How can a small helical protein grip a surface where hydrophobic side chains and exposed backbone lie among charged loops? That is the problem posed by this site on a bacterial DUF4440 domain-containing protein, where a binder must cover nonpolar patches while finding partners for the polar groups it shields from water.

Target sequence: MKNATILLTGLLIVTTFLSCKSNADIKEYTPSNSQLYQTILAMDKTFFDAYNTCNLETQASIYADDIEFFHDEVGLMTSKADLIEATKKNICGKVTRVLIPGSVEVYPINNYGAVQIGYHKFYNNQEPDAESVASKFIAVWHLDNGNWKMTRVISLH

Starting binder: SEEEKRLYEEIVDLMDRTLDKLKDERDREEFEAYMRRYARTYASLKKEEERIAYLKQIKGEVKEILRQ

A model of the two together, with the target as the first chain:
């Protein structure tokens, strides 16, 4: 009963949303492959736990050697060494990334890997009062001989 | 702001705990759909005051779910 009652409250929110999309052809997202979805969420957690704790070795191991990192404020970065150095200099101990729960979409790419789309926030650890707005990101993941690698990242800020 | 950050972190914790508590597959799927709609709404709010008000609403809703 209590779970059904709470879901009715959540259903009210869902019903309002569904009313807004009435007669549209746009489908709401539902994962097409639950195992792939959970795998990509786990890889996101592995990478960003390393990001948030300055584990540069783990980050480097997950970036593909041919990484292309599109940063809307910095530009295109194609050197894994430069990415790691930039993280060491500008992020470690200073910035924390959090993923927005429920925001991730995962789409398979046949015989290659997956596209991850989601929203995250960044906090400046020394400016706790600063506003942090959610921003969209896209990551392309490649399953390379049993190892998931990020090959393309689009990071908006 | 510190207020929004604190509310946001509370929501993340509450949602994780709720998923852990929900054992019925249908209930879990409905909550996950709720989480997806929460994420879209939250990300769409441009004013901090609106985001804070929304997080307070969601905190209350998820706390009620978790209490059951």
């Amino acid at each position: 009963m209590k779970n059904a009652t709470i879901l009715l409250t959540g259903l009210l929110i869902v019903t309002t949303f569904l009313s807004c999309k009435s007669n549209a052809d746009i489908k709401e997202y539902t994962p097409s492959n639950s195992q792939l979805y959970q795998t990509i969420l786990a890889m996101d957690k592995t990478f960003f736990d390393a990001y948030n704790t300055c584990n540069l070795e783990t980050q480097a191991s997950i970036y593909a050697d041919d990484i292309e990192f599109f940063h809307d404020e910095v530009g295109l970065m194609t050197s894994k060494a430069d990415l790691i150095e930039a993280t060491k200099k500008n992020i470690c101990g200073k910035v924390t990334r959090v993923l927005i729960p429920g925001s991730v979409e995962v789409y398979p790419i046949n015989n290659y890997g997956a596209v991850q789309i989601g929203y995250h926030k960044f906090y400046n650890n020394q400016e706790p009062d600063a506003e942090s707005v959610a921003s969209k990101f896209i990551a392309v993941w490649h399953l390379d001989n049993g190892n998931w690698k990020m090959t393309r990242v689009i990071s908006l800020h | 702001s510190e207020e929004e950050k604190r509310l946001y972190e509370e929501i993340v914790d509450l949602m994780d705990r709720t998923l852990d508590k929900l054992k019925d597959e249908r209930d879990r799927e409905e909550f996950e759909a709720y989480m997806r709609r929460y994420a879209r709404t939250y990300a769409s709010l441009k004013k901090e005051e609106e985001r804070i008000a929304y997080l307070k609403q969601i905190k209350g809703e998820v706390k009620e779910i978790l209490r059951q």

Every structure and every effect on binding described here is computed, not measured. Each mutant is made from and compared with the parent, the best design up to that point.

Q: What does Y42W, in the binder's second helix, do to binding?

A: Predicted affinity is lower. The parent's Y42 rests against target I100 and hydrogen-bonds to target K121. Tryptophan is bulkier and lacks the hydroxyl, so it may fit neither role. The mutant cannot be placed reliably on the target, however, which leaves that explanation tentative. Y42 stays.

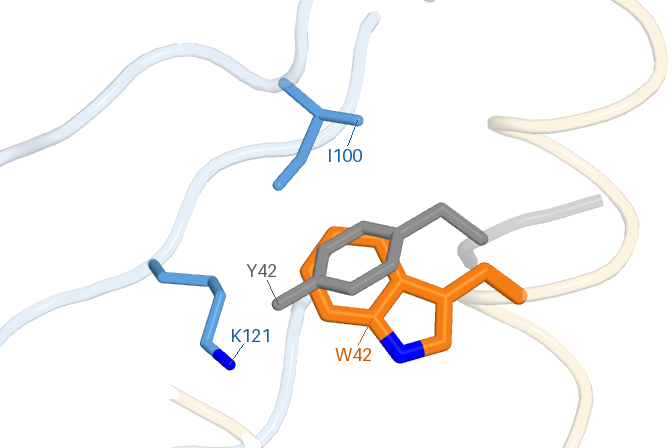
Y42W beside target I100 and K121, with the old side chain in gray, the new one in orange and target residues in blue. Throughout, dashed lines are the polar contacts of just the one model drawn; a bond that most other predictions lack is treated as absent in the text.

Q: How does the charge reversal E2R, at the start of the first helix, fare?

A: It is predicted to boost binding. Glutamate touches target P128 but puts a negative charge close to target D129. Arginine still lies against the proline and forms a salt bridge with D129, so the likely benefit is repulsion turned into attraction. This mutant becomes the parent.

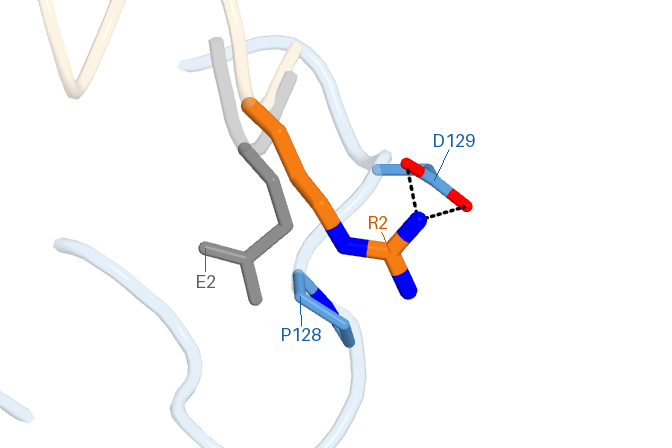
E2R with target P128 and D129.

Q: What follows from A43L in the second helix?

A: Predicted affinity is much higher. Alanine and leucine both meet target Y119, but leucine offers the ring more nonpolar surface and probably fills spare room. Contacts also appear elsewhere: binder E32 hydrogen-bonds to target Q38, binder R36 meets target G102, and binder Y38 meets target P101. The whole helix may be seated better. L43 is carried forward.

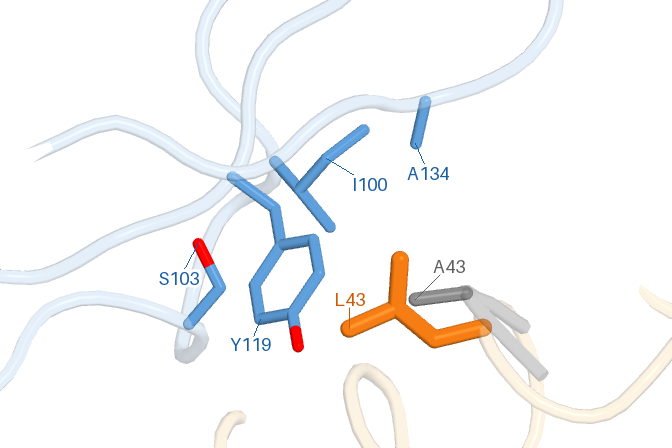
A43L among target I100, S103, Y119 and A134.

Q: What is the effect of K5V in the first helix?

A: It is predicted to diminish binding. Valine touches target Y123, as lysine does, but the binder shifts. Binder S1 trades its backbone hydrogen bond with target A130 for one with D129, binder R2 loses its backbone bond to target P128, and binder E48 no longer rests on target E131. A short, branched side chain may support this helix end poorly. K5 is retained.

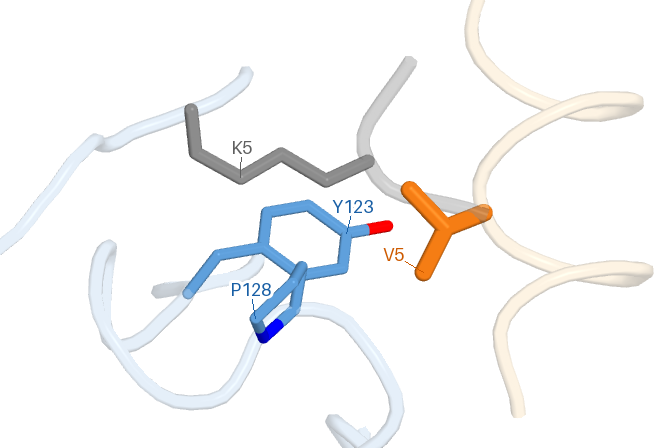
K5V near target Y123 and P128.

Q: How does E4W, also in the first helix, compare with the parent?

A: It is predicted to destabilize the complex. Glutamate's salt bridge to target K121 gives way to tryptophan packing against target K121, Y123 and S132. The binder moves, and although its S1 now touches target D129, hydrogen bonds to the target backbone at A130, P128 and I100 disappear. The added surface apparently fails to repay these polar losses, and E4 stays.

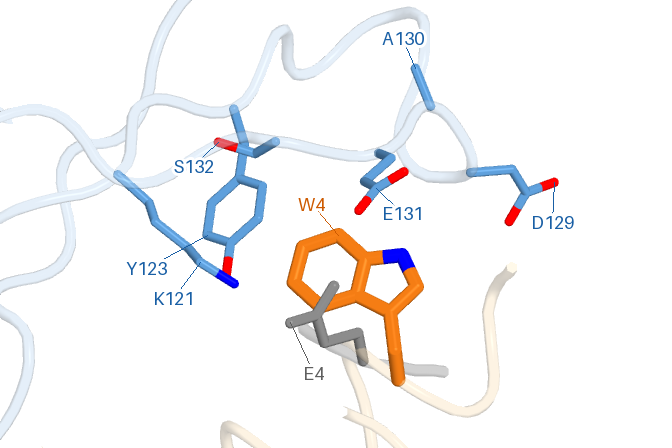
E4W with target K121, Y123 and the stretch from D129 to S132.

Q: What happens with V12Y, farther along the first helix?

A: Predicted affinity is about the same. Either side chain lies against target P101, and the binder shifts its position with tyrosine present. Aromatic rings often pair well with proline, but this one finds no additional partner. The parent keeps V12.

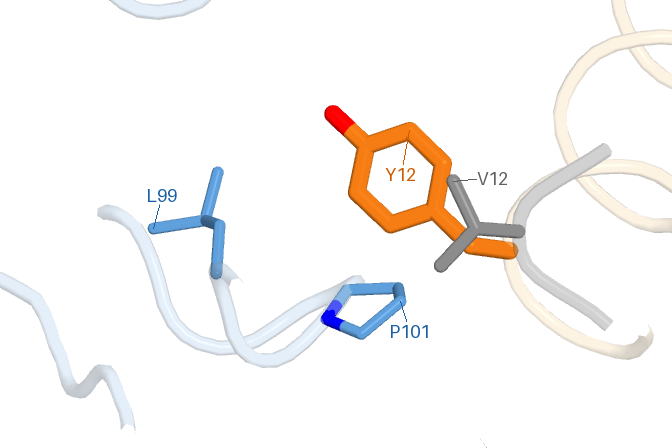
V12Y beside target L99 and P101.

Q: What does M35Q in the second helix do?

A: It is predicted to stabilize the complex. Methionine sits against target P101, whereas glutamine only grazes P101 and G102, and binder Y8 loses its hydrogen bond to the backbone of target I100. These contacts do not explain the gain. A flexible polar side chain may simply suit this edge of the interface. Q35 joins the parent.

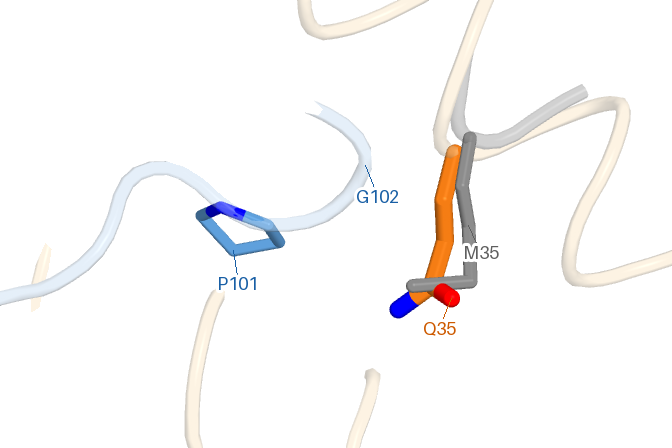
M35Q next to target P101 and G102.

Q: How does the second helix respond to L43W?

A: Predicted affinity is far lower. Leucine nestles against target Y119, while the tryptophan mutant yields no trustworthy bound arrangement. Given leucine's advantage over alanine, the space here seems to admit a medium aliphatic side chain but not a broad, rigid indole. L43 remains.

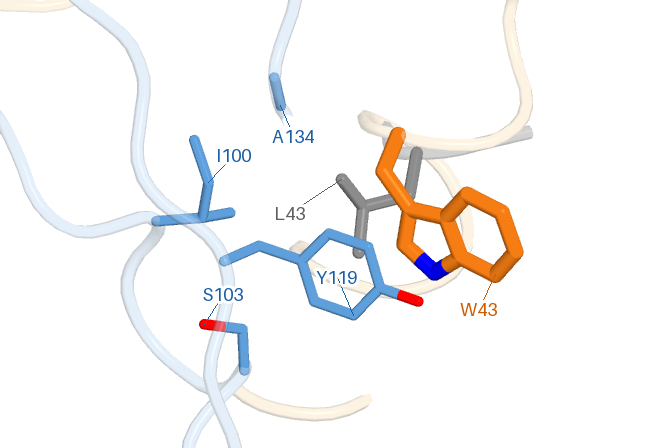
L43W laid onto the parent's pose, with target I100, S103, Y119 and A134.

Q: What comes of Y42N in the same helix?

A: It is predicted to diminish binding sharply. Tyrosine combines packing against target I100 with a hydrogen bond to target K121. The mutant's placement is too uncertain to assign contacts, but asparagine is probably too short to do the same work. Together with Y42W, this suggests that tyrosine's particular shape and polar tip matter. Y42 is kept.

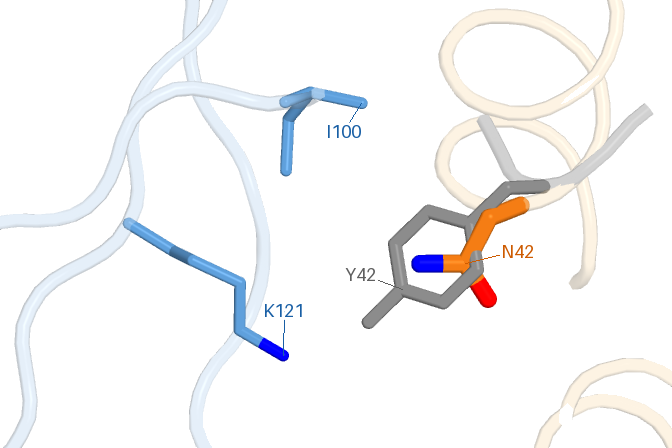
Y42N superimposed on the parent's pose, with target I100 and K121.

Q: What about K46V, in the loop between the second and third helices?

A: The mutant has lower predicted affinity. Both lysine and valine only brush target E131, and binder Y8 regains its hydrogen bond to the backbone of target I100, so the contacts give no clear cause. Lysine might attract the glutamate from a distance, or suit the loop's shape better. The parent is unchanged.

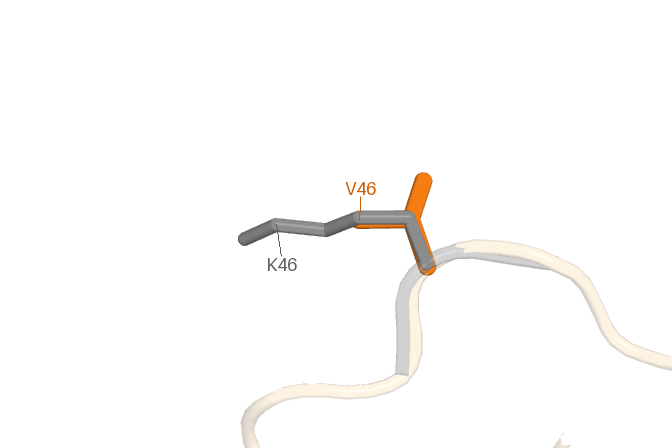
K46V with the parent laid onto the mutant's pose and no target residue near enough to draw.

Q: How does K5H in the first helix turn out?

A: Predicted binding is essentially unchanged. Histidine preserves lysine's contact with target Y123, and binder Y42 picks up packing against target K121. Since histidine is usually neutral, a full positive charge seems unnecessary here, and a ring may cover the tyrosine as well as lysine's chain does. With no advantage, the mutation is not adopted.

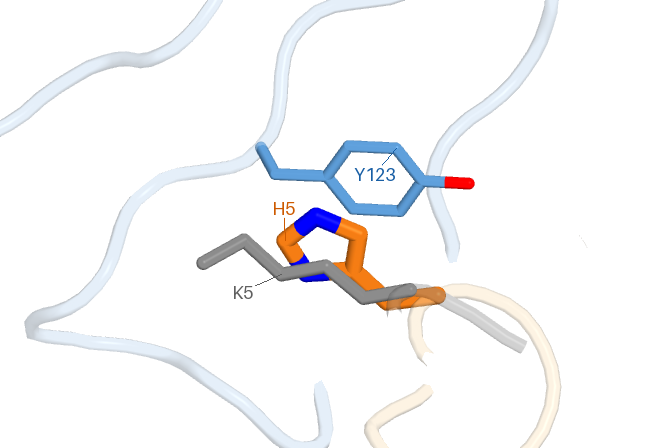
K5H beside target Y123.

Q: What results from E32W in the second helix?

A: It is predicted to destabilize the complex greatly. Glutamate hydrogen-bonds to target Q38; tryptophan instead lies against target Y29, P31 and Y37 and hydrogen-bonds to Y37. Nearby, binder R36 gives up its bond to the backbone of target Y29 for one to the G102 backbone and a salt bridge with target E105. The original polar arrangement appears to be worth more than its replacements. E32 stays.

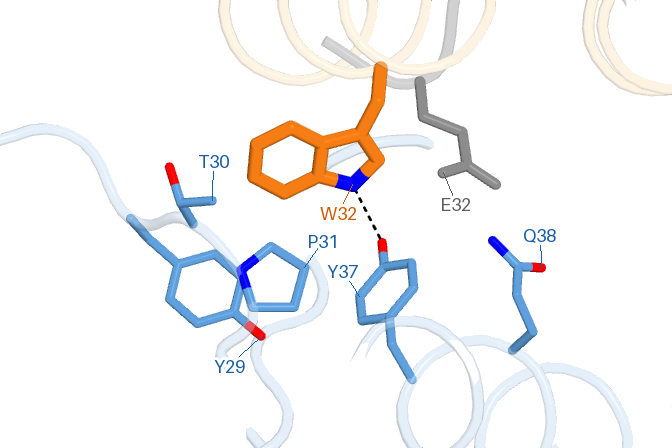
E32W among target Y29, T30, P31, Y37 and Q38.

Q: What does E48S, in the third helix, do to the complex?

A: Predicted affinity is lower. Glutamate lies against target E131 despite their like charges, whereas serine makes no lasting contact with the target. The lost packing may outweigh any relief from repulsion, and serine is also less favorable in a helix. The parent retains E48.

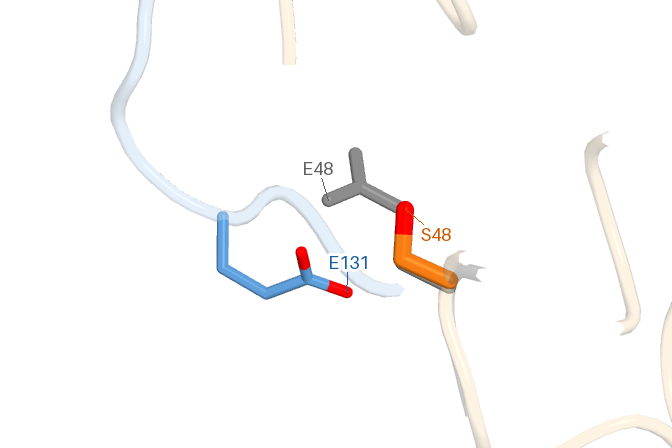
E48S near target E131, with the parent laid onto the mutant's pose.

Q: How does K5V fare now that the parent carries Q35?

A: It is predicted to diminish binding severely. Valine again keeps the contact with target Y123, and binder E48 again loses its packing against target E131, although binder Y8 recovers its bond to the backbone of target I100. Valine's short reach and weak helix preference remain plausible causes, but the contacts do not show why the penalty is larger here. K5 stays.

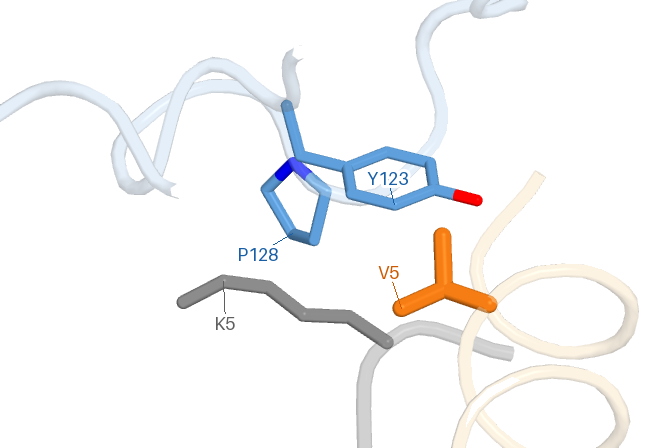
K5V in the Q35 parent, with target Y123 and P128.

Q: What is the consequence of A39W in the second helix?

A: Predicted affinity is much lower. Alanine fits against target G102 and S103, while tryptophan spreads over target I100, P101 and G102. Binder L43 gains contact with target I100, but binder M15 and Y38 leave target P101, and binder R36 stops packing against target Y29. The indole probably wedges apart surfaces that alanine lets meet. A39 is kept.

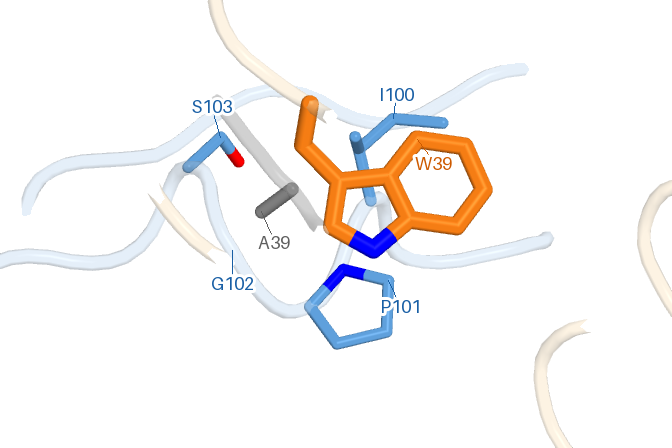
A39W alongside target I100, P101, G102 and S103.

Q: How does Q35H, a helical turn earlier, affect binding?

A: The complex is predicted to be strongly destabilized. Like glutamine, histidine only skims target P101 and G102, so the contacts do not account for the drop. A rigid ring may be harder to accommodate than a flexible amide. Q35 remains.

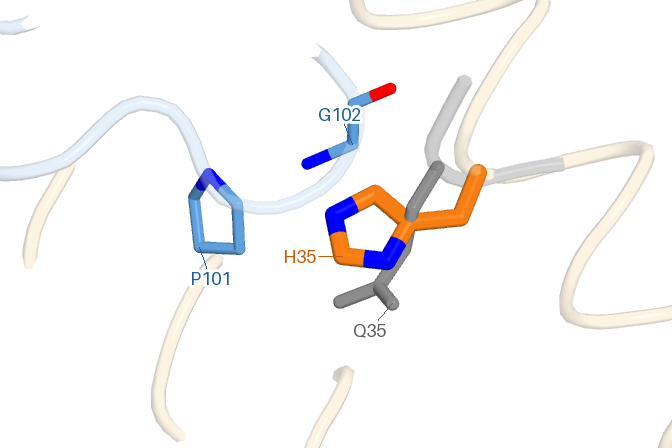
Q35H near target P101 and G102.

Q: What does Y38F in the second helix change?

A: It leaves predicted affinity about level. Phenylalanine rests on target P101 just as tyrosine does, suggesting that the ring supplies the contact and the hydroxyl adds little. The parent keeps Y38.

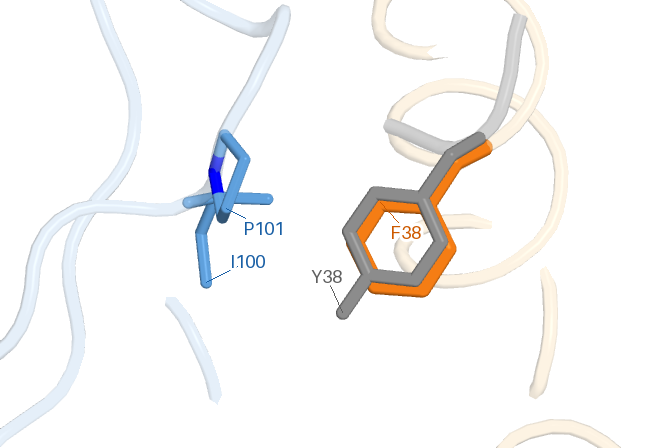
Y38F with target I100 and P101.

Q: How does Q35F in that helix compare with the parent?

A: Its predicted affinity is far lower. Contact with target P101 and G102 is marginal before and after, offering no direct explanation. Since polar histidine and nonpolar phenylalanine both fare poorly, ring shape is a likelier shared cause than polarity. Q35 is retained.

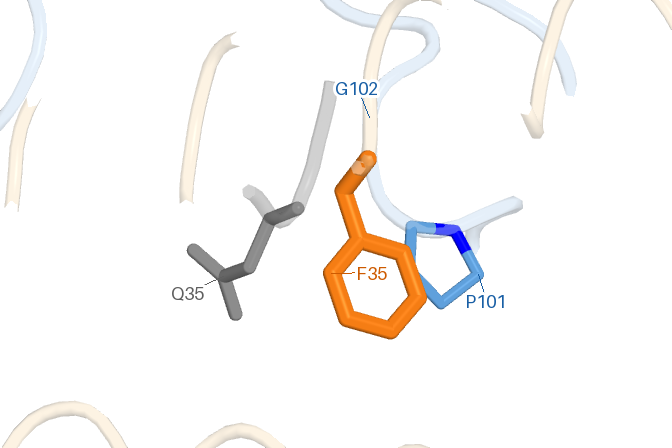
Q35F beside target P101 and G102.

Q: What happens with Y8D in the first helix?

A: It is predicted to boost binding. Tyrosine lies against target V98 and P101 and hydrogen-bonds to the backbone of target L99. Aspartate changes partners, forming a salt bridge with target K121 and a hydrogen bond with target Y123, while binder Y42 gains packing against K121. Matching the lysine's charge apparently outweighs the lost aromatic surface. D8 is carried forward.

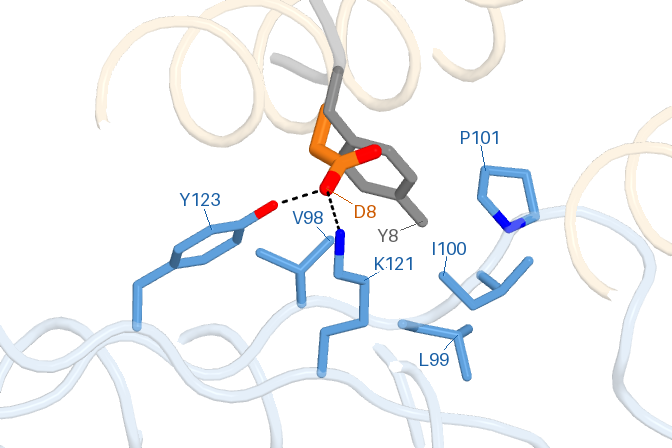
Y8D among target V98, L99, I100, P101, K121 and Y123.

The best design overall is E2R/Y8D/M35Q/A43L. Its predicted affinity is much higher than that of the starting binder, and its interface is modelled with confidence.

Final sequence: SREEKRLDEEIVDLMDRTLDKLKDERDREEFEAYQRRYARTYLSLKKEEERIAYLKQIKGEVKEILRQ

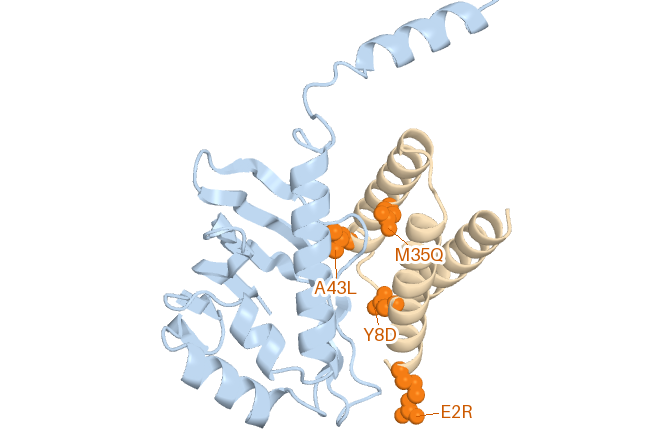
The whole final complex, with the target in pale blue, the binder in pale orange and side chains that differ from the start as orange spheres.

The predictions favor a binder whose second helix fits closely against target I100 through S103 and Y119. That calls for small alanine at binder position 39, tyrosine at 42 and medium-sized leucine at 43, which gives the largest single predicted gain. Binder V12, M15 and Y38 surround target P101, with tyrosine tolerated at 12 and phenylalanine at 38. At binder position 35, glutamine is preferred for reasons the contacts leave open.

Around this center, the predictions favor complementary polar groups: binder R2 facing target D129, binder E4 and D8 facing target K121, and binder E32 bonding to target Q38. Binder position 5 accepts lysine or histidine against target Y123. The final model also pairs binder D16, R40 and R51 with target K45, E28 and E131, respectively, though no mutant tests these bridges.

In the binder, the predictions disfavor tryptophan at 4, 32, 39, 42 and 43, rings at 35, valine at 5 and 46, and shortening Y42 to asparagine or E48 to serine. On this surface, fitted size and matched charge are expected to serve better than added bulk.